# Designing a minibinder for a DUF402 protein

The starting design is a 64-residue minibinder that sets a helix and an edge strand against its target, a DUF402 domain-containing protein from a Chloroflexota bacterium.

Target sequence: MPSQTPVASWLAANLRPAQNVRVTRPATTRMKKTNAELIPLSRPHYRRQMIGDKARATITERKTRLDGSVVDYVCEPLVVEPGRRAVVRYVSERDRPIKGSDLVLRKGTVTIGHFWTDRPYSVYHWLEQGKTIALYINVATDTTIDAAAIAYRDLVVDVLIRPSGAIEILDEDELPPSIEPRYRLAIAKAIEACVTEGRRLYAEVERETLAVLRT

Starting binder: MSARRRARALRFIRRLLLRFARRKRLRVRIEPDGFTIELPDGWEAVVRPQDAAGRKVRIDLRPR

This is the structural model for those sequences.
């Protein structure tokens, strides 16, 4: 497996350890419930059990499309918490243009894929020489995770979050004119999360990617 | 992809965002080229089309 406002400085505060960025947020009294309230459990039972022999394990990322077709990607598992969360690694073997965007992932780009069973999305964190290129948010539902596979239904919509904080909703495929209500709801929840919690999600993903890559 | 299909997809995303704002009772400002949703945390989401066909949606988050 294989984006002019002050938001960018706020988002960068956790990405660049050598940079101090003050985040100024006005007080708010509005209560919001978001899907992003789920906190990754950083307990050390993730796949560190595999580091002793350095043999590379694999896990299958299984994407089911709306038309029922299935695509499998073979990834390196970095963290697997069955039934909850996974983090995987993939390295681009060639340049790949990103459909619907002006981005081209160059050969050698590292993808750190973040998966959760209780969020209507997954996140590809793209890094080039340790520097974040973008977060690519895949809207998805029905995500399951076990030691062998990460399986989900792809809901077509993808969201790009740039380091600047800009959010681009990619419409690389057509949504059907009629889409099942539960899939429509999942898309809505994912887009709402990007708008309301995208800054926190960006910081969370960068922090967790760095933590996983240091081990 | 036909222009009609692209226009339908764009209207879907815009409807999602506007319905979200209405459901959460967030203030929306109509702009000549889009709309702005005032978020609860003192930020706002500036929503604009990003290409001439209006197919891509760009959202810029900024402090109010």
């Amino acid at each position: 497996m294989p984006s002019q406002t002050p938001v960018a400085s706020w988002l960068a505060a956790n990405l660049r350890p050598a940079q101090n960025v003050r985040v100024t947020r006005p007080a708010t009294t509005r209560m919001k419930k978001t899907n992003a309230e789920l906190i990754p459990l950083s307990r050390p039972h993730y796949r560190r059990q595999m580091i002793g022999d350095k043999a590379r394990a694999t896990i299958t990322e299984r994407k089911t499309r709306l038309d029922g077709s299935v695509v499998d990607y073979v990834c390196e598992p970095l963290v697997v918490e069955p039934g909850r969360r996974a983090v995987v690694r993939y390295v681009s073997e060639r340049d790949r243009p990103i459909k619907g965007s002006d981005l081209v992932l160059r050969k050698g780009t590292v993808t750190i894929g973040h998966f959760w069973t209780d969020r209507p999305y997954s996140v590809y964190h793209w890094l080039e020489q340790g520097k974040t290129i973008a977060l690519y948010i895949n809207v998805a539902t029905d995500t399951t995770i076990d030691a062998a596979a990460i399986a989900y239904r792809d809901l077509v919509v993808d969201v790009l979050i740039r380091p600047s904080g800009a959010i681009e909703i990619l419409d690389e495929d057509e949504l059907p004119p009629s889409i099942e209500p539960r899939y429509r709801l999942a898309i809505a929840k994912a887009i709402e999360a990007c708008v309301t919690e995208g800054r926190r999600l960006y910081a969370e993903v960068e922090r967790e990617t760095l933590a996983v890559l240091r081990t | 992809m036909s222009a009609r299909r692209r226009a339908r997809a764009l209207r879907f995303i815009r409807r999602l965002l506007l319905r979200f704002a209405r459901r959460k009772r967030l203030r929306v400002r109509i702009e000549p080229d889009g709309f702005t949703i005032e978020l609860p945390d003192g930020w706002e989401a500036v929503v604009r089309p990003q290409d001439a066909a209006g197919r891509k949606v760009r959202i810029d988050l900024r402090p109010r």

The binder's helix carries F12, L16, L17 and F20 along the target helix that includes I187 and E192. Binder V57 and I59 form backbone hydrogen bonds with target I169 and I167, pairing the two proteins' strands.

All complexes here are models, and every binding outcome is a prediction drawn from them. Each mutant is built from and compared with the parent, the best design so far.

## 1. R8Q + F12G + L39I

Binder R8 rests against target P177, F12 against target L175, R184 and I187, and L39 against target V195. Computed binding goes down, and the mutant cannot be placed reliably. Losing the aromatic ring is a plausible cause, though the three mutations cannot be separated.

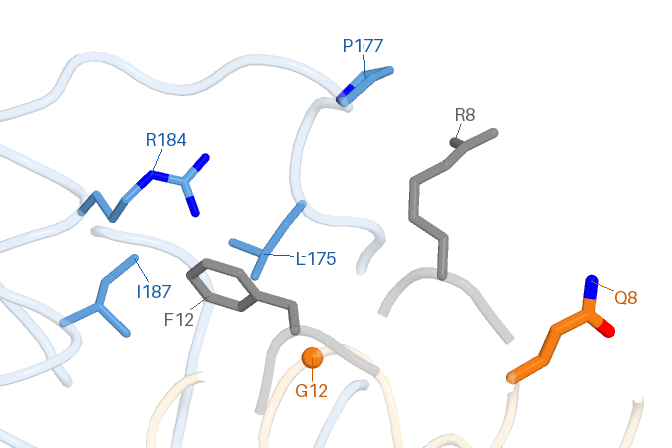
F12G and R8Q overlaid on the parent's pose near target L175, P177, R184 and I187, with old side chains gray, new ones orange and target residues blue. Dashes in these pictures mark polar contacts in a single prediction; a bond that most other predictions lack is treated as absent in the text.

## 2. L16I

Binder L16, in the helix, touches target A188. The mutant is superior by the score and becomes the parent. Isoleucine keeps that contact and also reaches target I191, so branching nearer the backbone probably suits this hydrophobic patch.

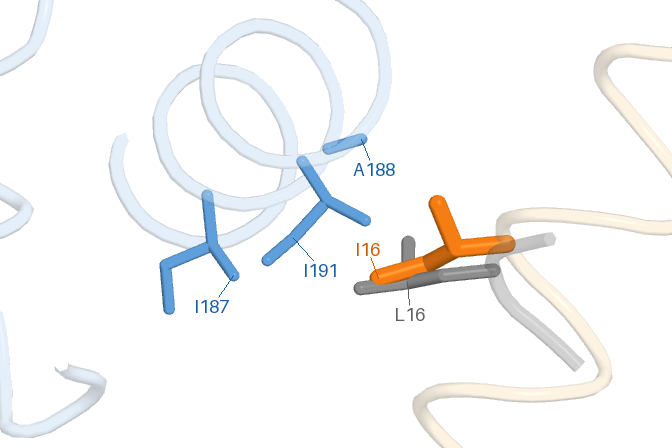
L16I beside target I187, A188 and I191.

## 3. R55K

Binder R55 lies in a loop with no lasting target contact. Computed binding holds about level, and the parent stays. Lysine forms a salt bridge with target D173, but an exposed ion pair may gain little over contact with water.

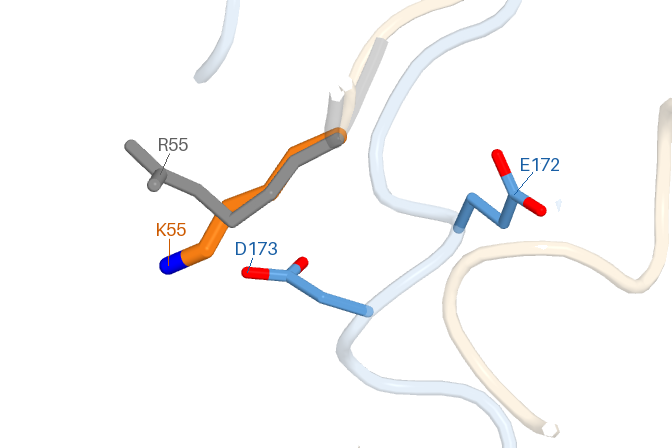
R55K near target E172 and D173.

## 4. L17M

Binder L17 leans from the helix onto target I191. Computed binding goes down. Methionine touches target V195 instead, while binder M1 and A9 meet target D173 and E172. The flexible side chain may fit between the helices less snugly than leucine.

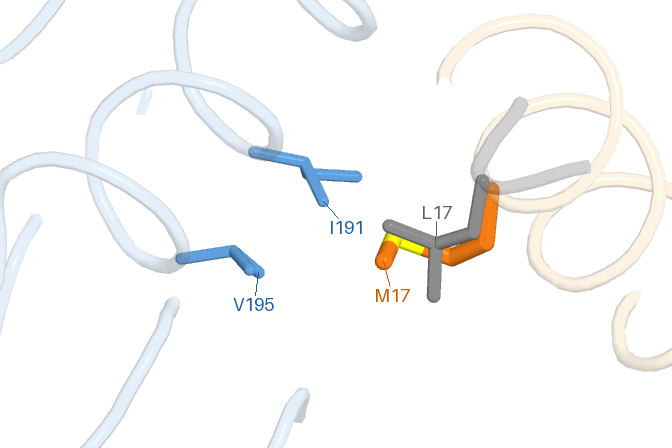
L17M with target I191 and V195.

## 5. I13V

Binder I13, also in the helix, contacts target I169. The score is much the same, so the parent is kept. Valine touches target I169, E172 and I191, suggesting that a smaller branched side chain is enough here.

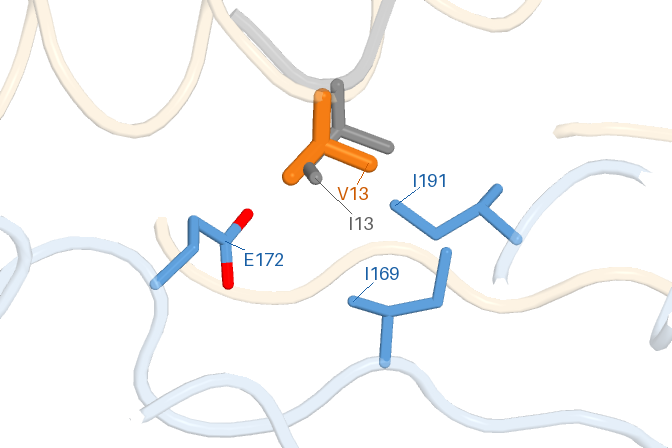
I13V among target I169, E172 and I191.

## 6. D41R + L61M

Binder loop residue D41 makes a salt bridge with target R199, and strand residue L61 touches target I167. This pair is inferior by the score. R41 gives up the bridge and lies against target L15, while M61 still meets target I167. Binder R58 gains a bridge to target E168, but binder K56 loses its hydrogen bond to target G100. Charge reversal near target R199 may hurt, though neither mutation is tried alone.

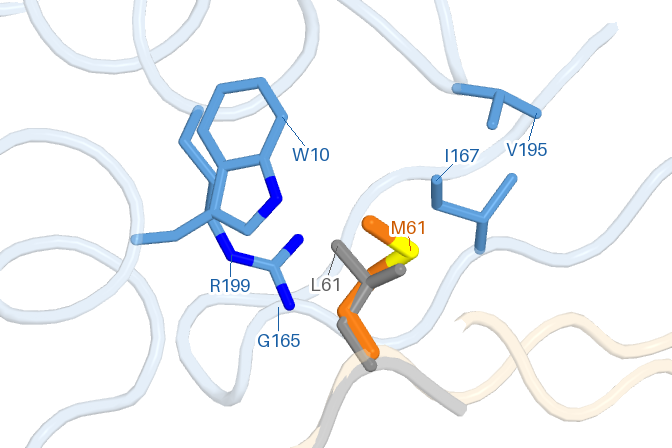
L61M near target W10, I167, V195 and R199, with the old binder overlaid on the new pose.

## 7. W43D + V57I

Binder W43 lies against target R199, and V57 both pairs with and packs against target I169. Computed binding hardly moves, leaving the parent in place. D43 forms a salt bridge with target R199, which may compensate for the lost ring. I57 keeps the backbone bond but loses the packing.

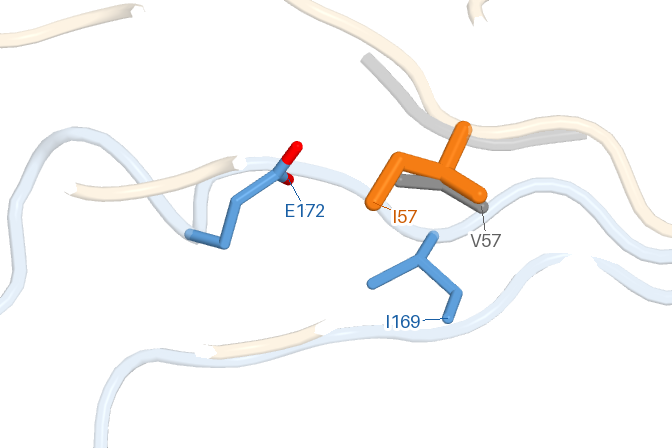
V57I beside target I169 and E172.

## 8. F12T + I16L + D41N + R55K

Binder F12 touches target L175, R184 and I187, I16 touches target A188 and I191, and D41 bridges to target R199. Binder R55 has no regular partner. Computed binding goes down steeply, and no dependable pose emerges. The mutant removes a ring and a charge and undoes L16I, so several losses probably add up.

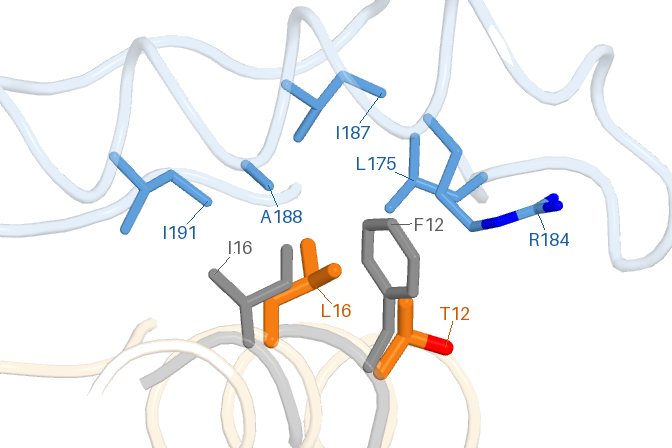
I16L and F12T with target L175, R184, I187, A188 and I191.

## 9. I59G

Binder I59 bonds to the backbone of target I167 and packs against that residue. Glycine proves inferior by the score, with an uncertain pose. It can still form backbone bonds, so the likely costs are lost packing and a floppier strand.

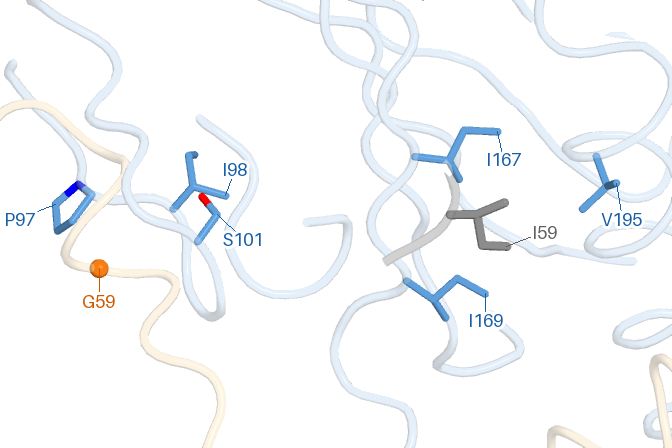
I59G overlaid on the parent's pose near target I98, I167, I169 and V195.

## 10. V28A + E31F + Q50A

Binder V28 and E31, in the first strand, have no steady hold on the target. Loop residue Q50 touches and hydrogen-bonds to target E168. Computed binding goes up, and all three mutations carry forward. None of the new residues makes a persistent contact. Elsewhere, binder R8 gains a salt bridge with target E174, L17 gains target V195, and F12 loses target R184. The benefit may be indirect and cannot be assigned to one mutation.

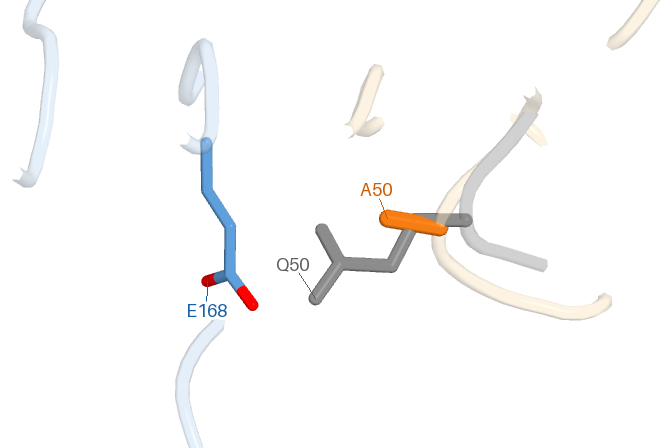
Q50A beside target E168.

## 11. R55K

In the current parent, binder R55 rests on target E172. The mutant is superior by the score and takes over as parent. Lysine keeps that contact and adds a backbone hydrogen bond with target D171, which may extend the strand pairing. The same mutation was neutral in mutant 3, so its value seems to depend on its surroundings.

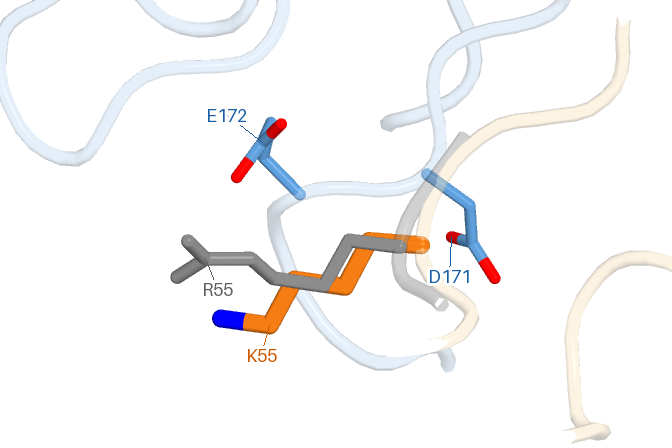
R55K with target D171 and E172.

## 12. I13V + L18I

Binder I13 now touches target I169 and I191, while L18, in the same helix, has no stable contact. Computed binding goes up, giving a new parent. V13 retains only target I169, and I18 gains no partner, so the contacts do not explain the result. I13V alone was neutral earlier, but in a different parent.

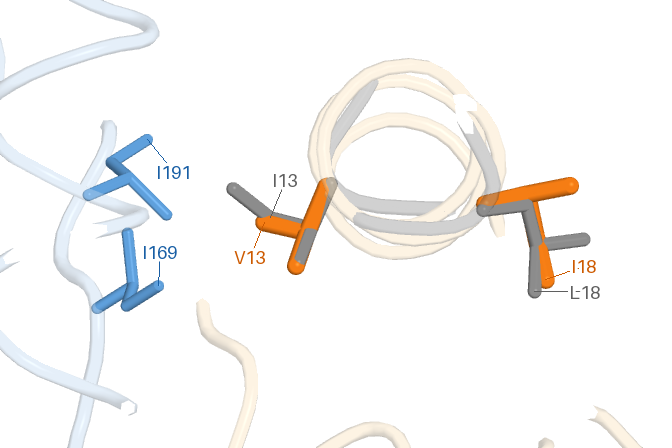
I13V and L18I, with target I169 and I191.

## 13. R6Y + A7P + K24E + R25G

Binder R6 and A7 sit just before the helix, K24 at its end and R25 in the following loop. None engages the target consistently. The mutant is superior by the score, and all four mutations are kept. The replacements make no steady contacts either. Proline and glycine may favor the helix boundaries, or lower positive charge may help, but both ideas are conjecture.

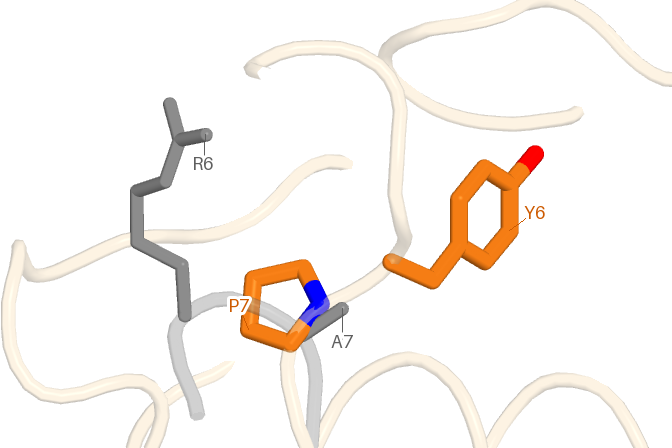
R6Y and A7P, with the old binder overlaid on the new pose and no target residue near enough to draw.

## 14. F20N + V57N

Binder F20 lies across target E192 and T196, and V57 pairs with and packs against target I169. Computed binding goes down sharply, and the model finds no trustworthy placement. Polar amides probably replace these hydrophobic side chains poorly, though either mutation could dominate.

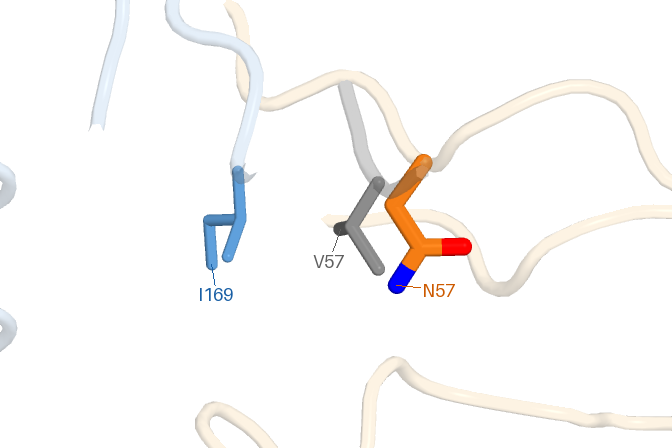
V57N beside target I169.

## 15. R58Q

Binder R58, in the pairing strand, only grazes target A166, I167 and E168. The score is essentially unchanged, and the parent remains. Glutamine brushes target I167 and E168, suggesting that this position contributes little through its charge.

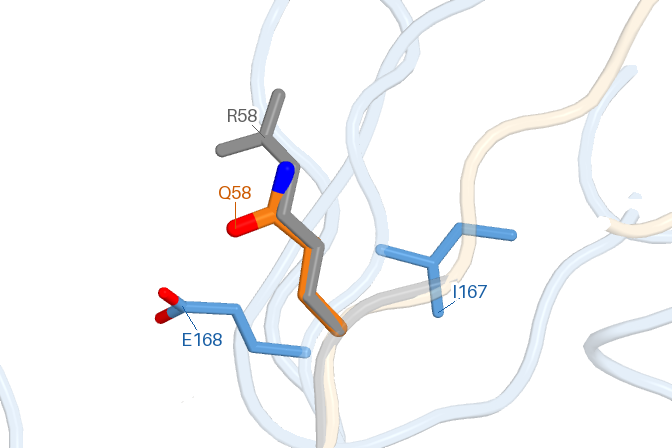
R58Q near target I167 and E168, with the old binder overlaid on the new pose.

## 16. A9H + K56M + V57I

Binder A9 skims target D171. K56 hydrogen-bonds to the backbone of target G100 and touches target E168 and L170, while V57 pairs with and packs against target I169. The mutant is far inferior by the score. H9 just reaches target D173, M56 loses the hydrogen bond, and I57 keeps only its backbone pairing. Binder R8 also loses target D171 and E174. These lost polar links may outweigh new contacts from binder F12 to target R184 and binder R58 to target E168.

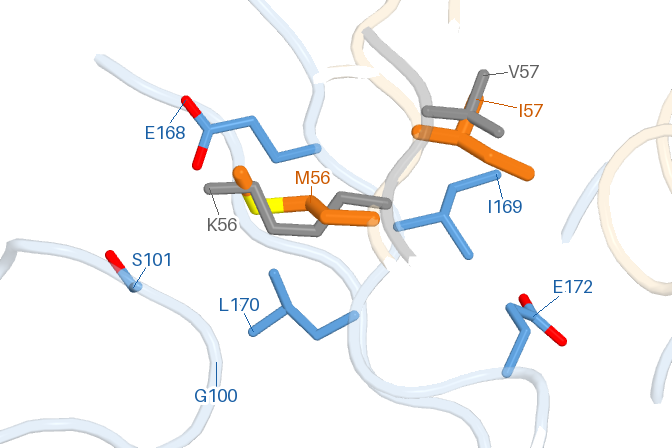
K56M and V57I near target G100, E168, I169 and L170.

## 17. L17I

Binder L17 now sits against target V195. Computed binding goes down by a wide margin. Isoleucine still touches that residue, and binder R58 gains a bridge to target E168. However, binder R8 loses its hydrogen bond to target D171, and V57 its packing on target I169. With methionine also inferior, leucine's particular shape seems to help seat the helix.

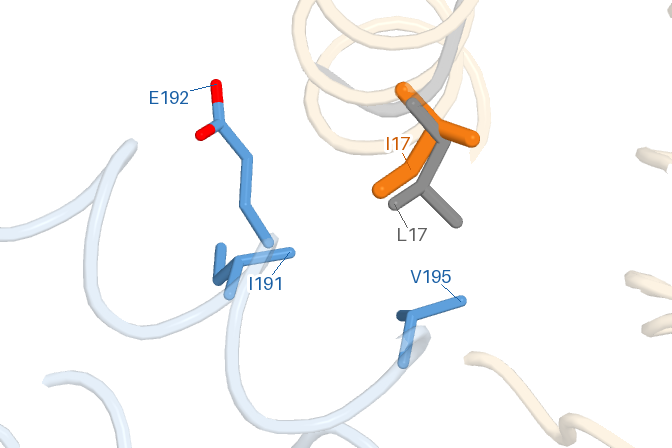
L17I near target I191, E192 and V195, with the old binder overlaid on the new pose.

## The final design and what the target wants

Mutant 13 is the best overall. Its interface is confidently modeled, and its computed binding is far above that of the start. It carries R6Y + A7P + I13V + L16I + L18I + K24E + R25G + V28A + E31F + Q50A + R55K.

Final binder: MSARRYPRALRFVRRILIRFARREGLRARIFPDGFTIELPDGWEAVVRPADAAGKKVRIDLRPR

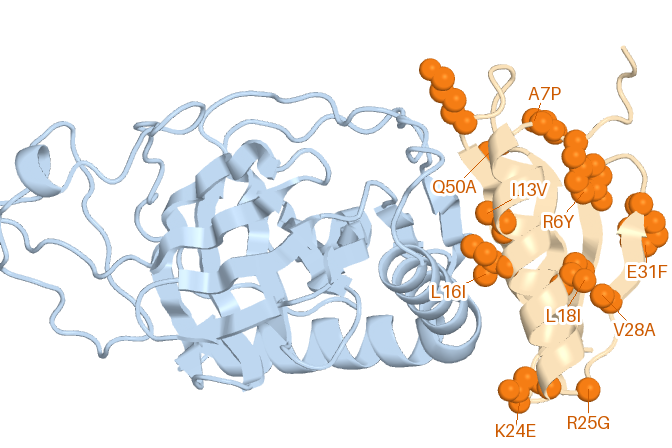
The final complex, with the target pale blue, the binder pale orange and side chains that differ from the start as orange spheres.

The predictions favor a hydrophobic helix face with specific shapes: isoleucine at binder position 16 against target A188 and I191, leucine at 17 against target V195, and valine or isoleucine at 13 against target I169. Aromatic F12 and F20 flank these residues and appear worth keeping, though they were changed only alongside other positions.

They also favor an edge strand paired with target I167 and I169, with branched hydrophobic side chains at binder positions 57 and 59. Around this core, the best model has binder K55 bonded to the backbone of target D171 and K56 to that of target G100. Binder R8 and R23 form salt bridges with target D171 and E192.

The changes to avoid, by these predictions, are methionine or isoleucine at binder position 17 and glycine at 59. Combinations that put small or polar residues at 12, 20 or 57, arginine at 41 or methionine at 56 are also disfavored.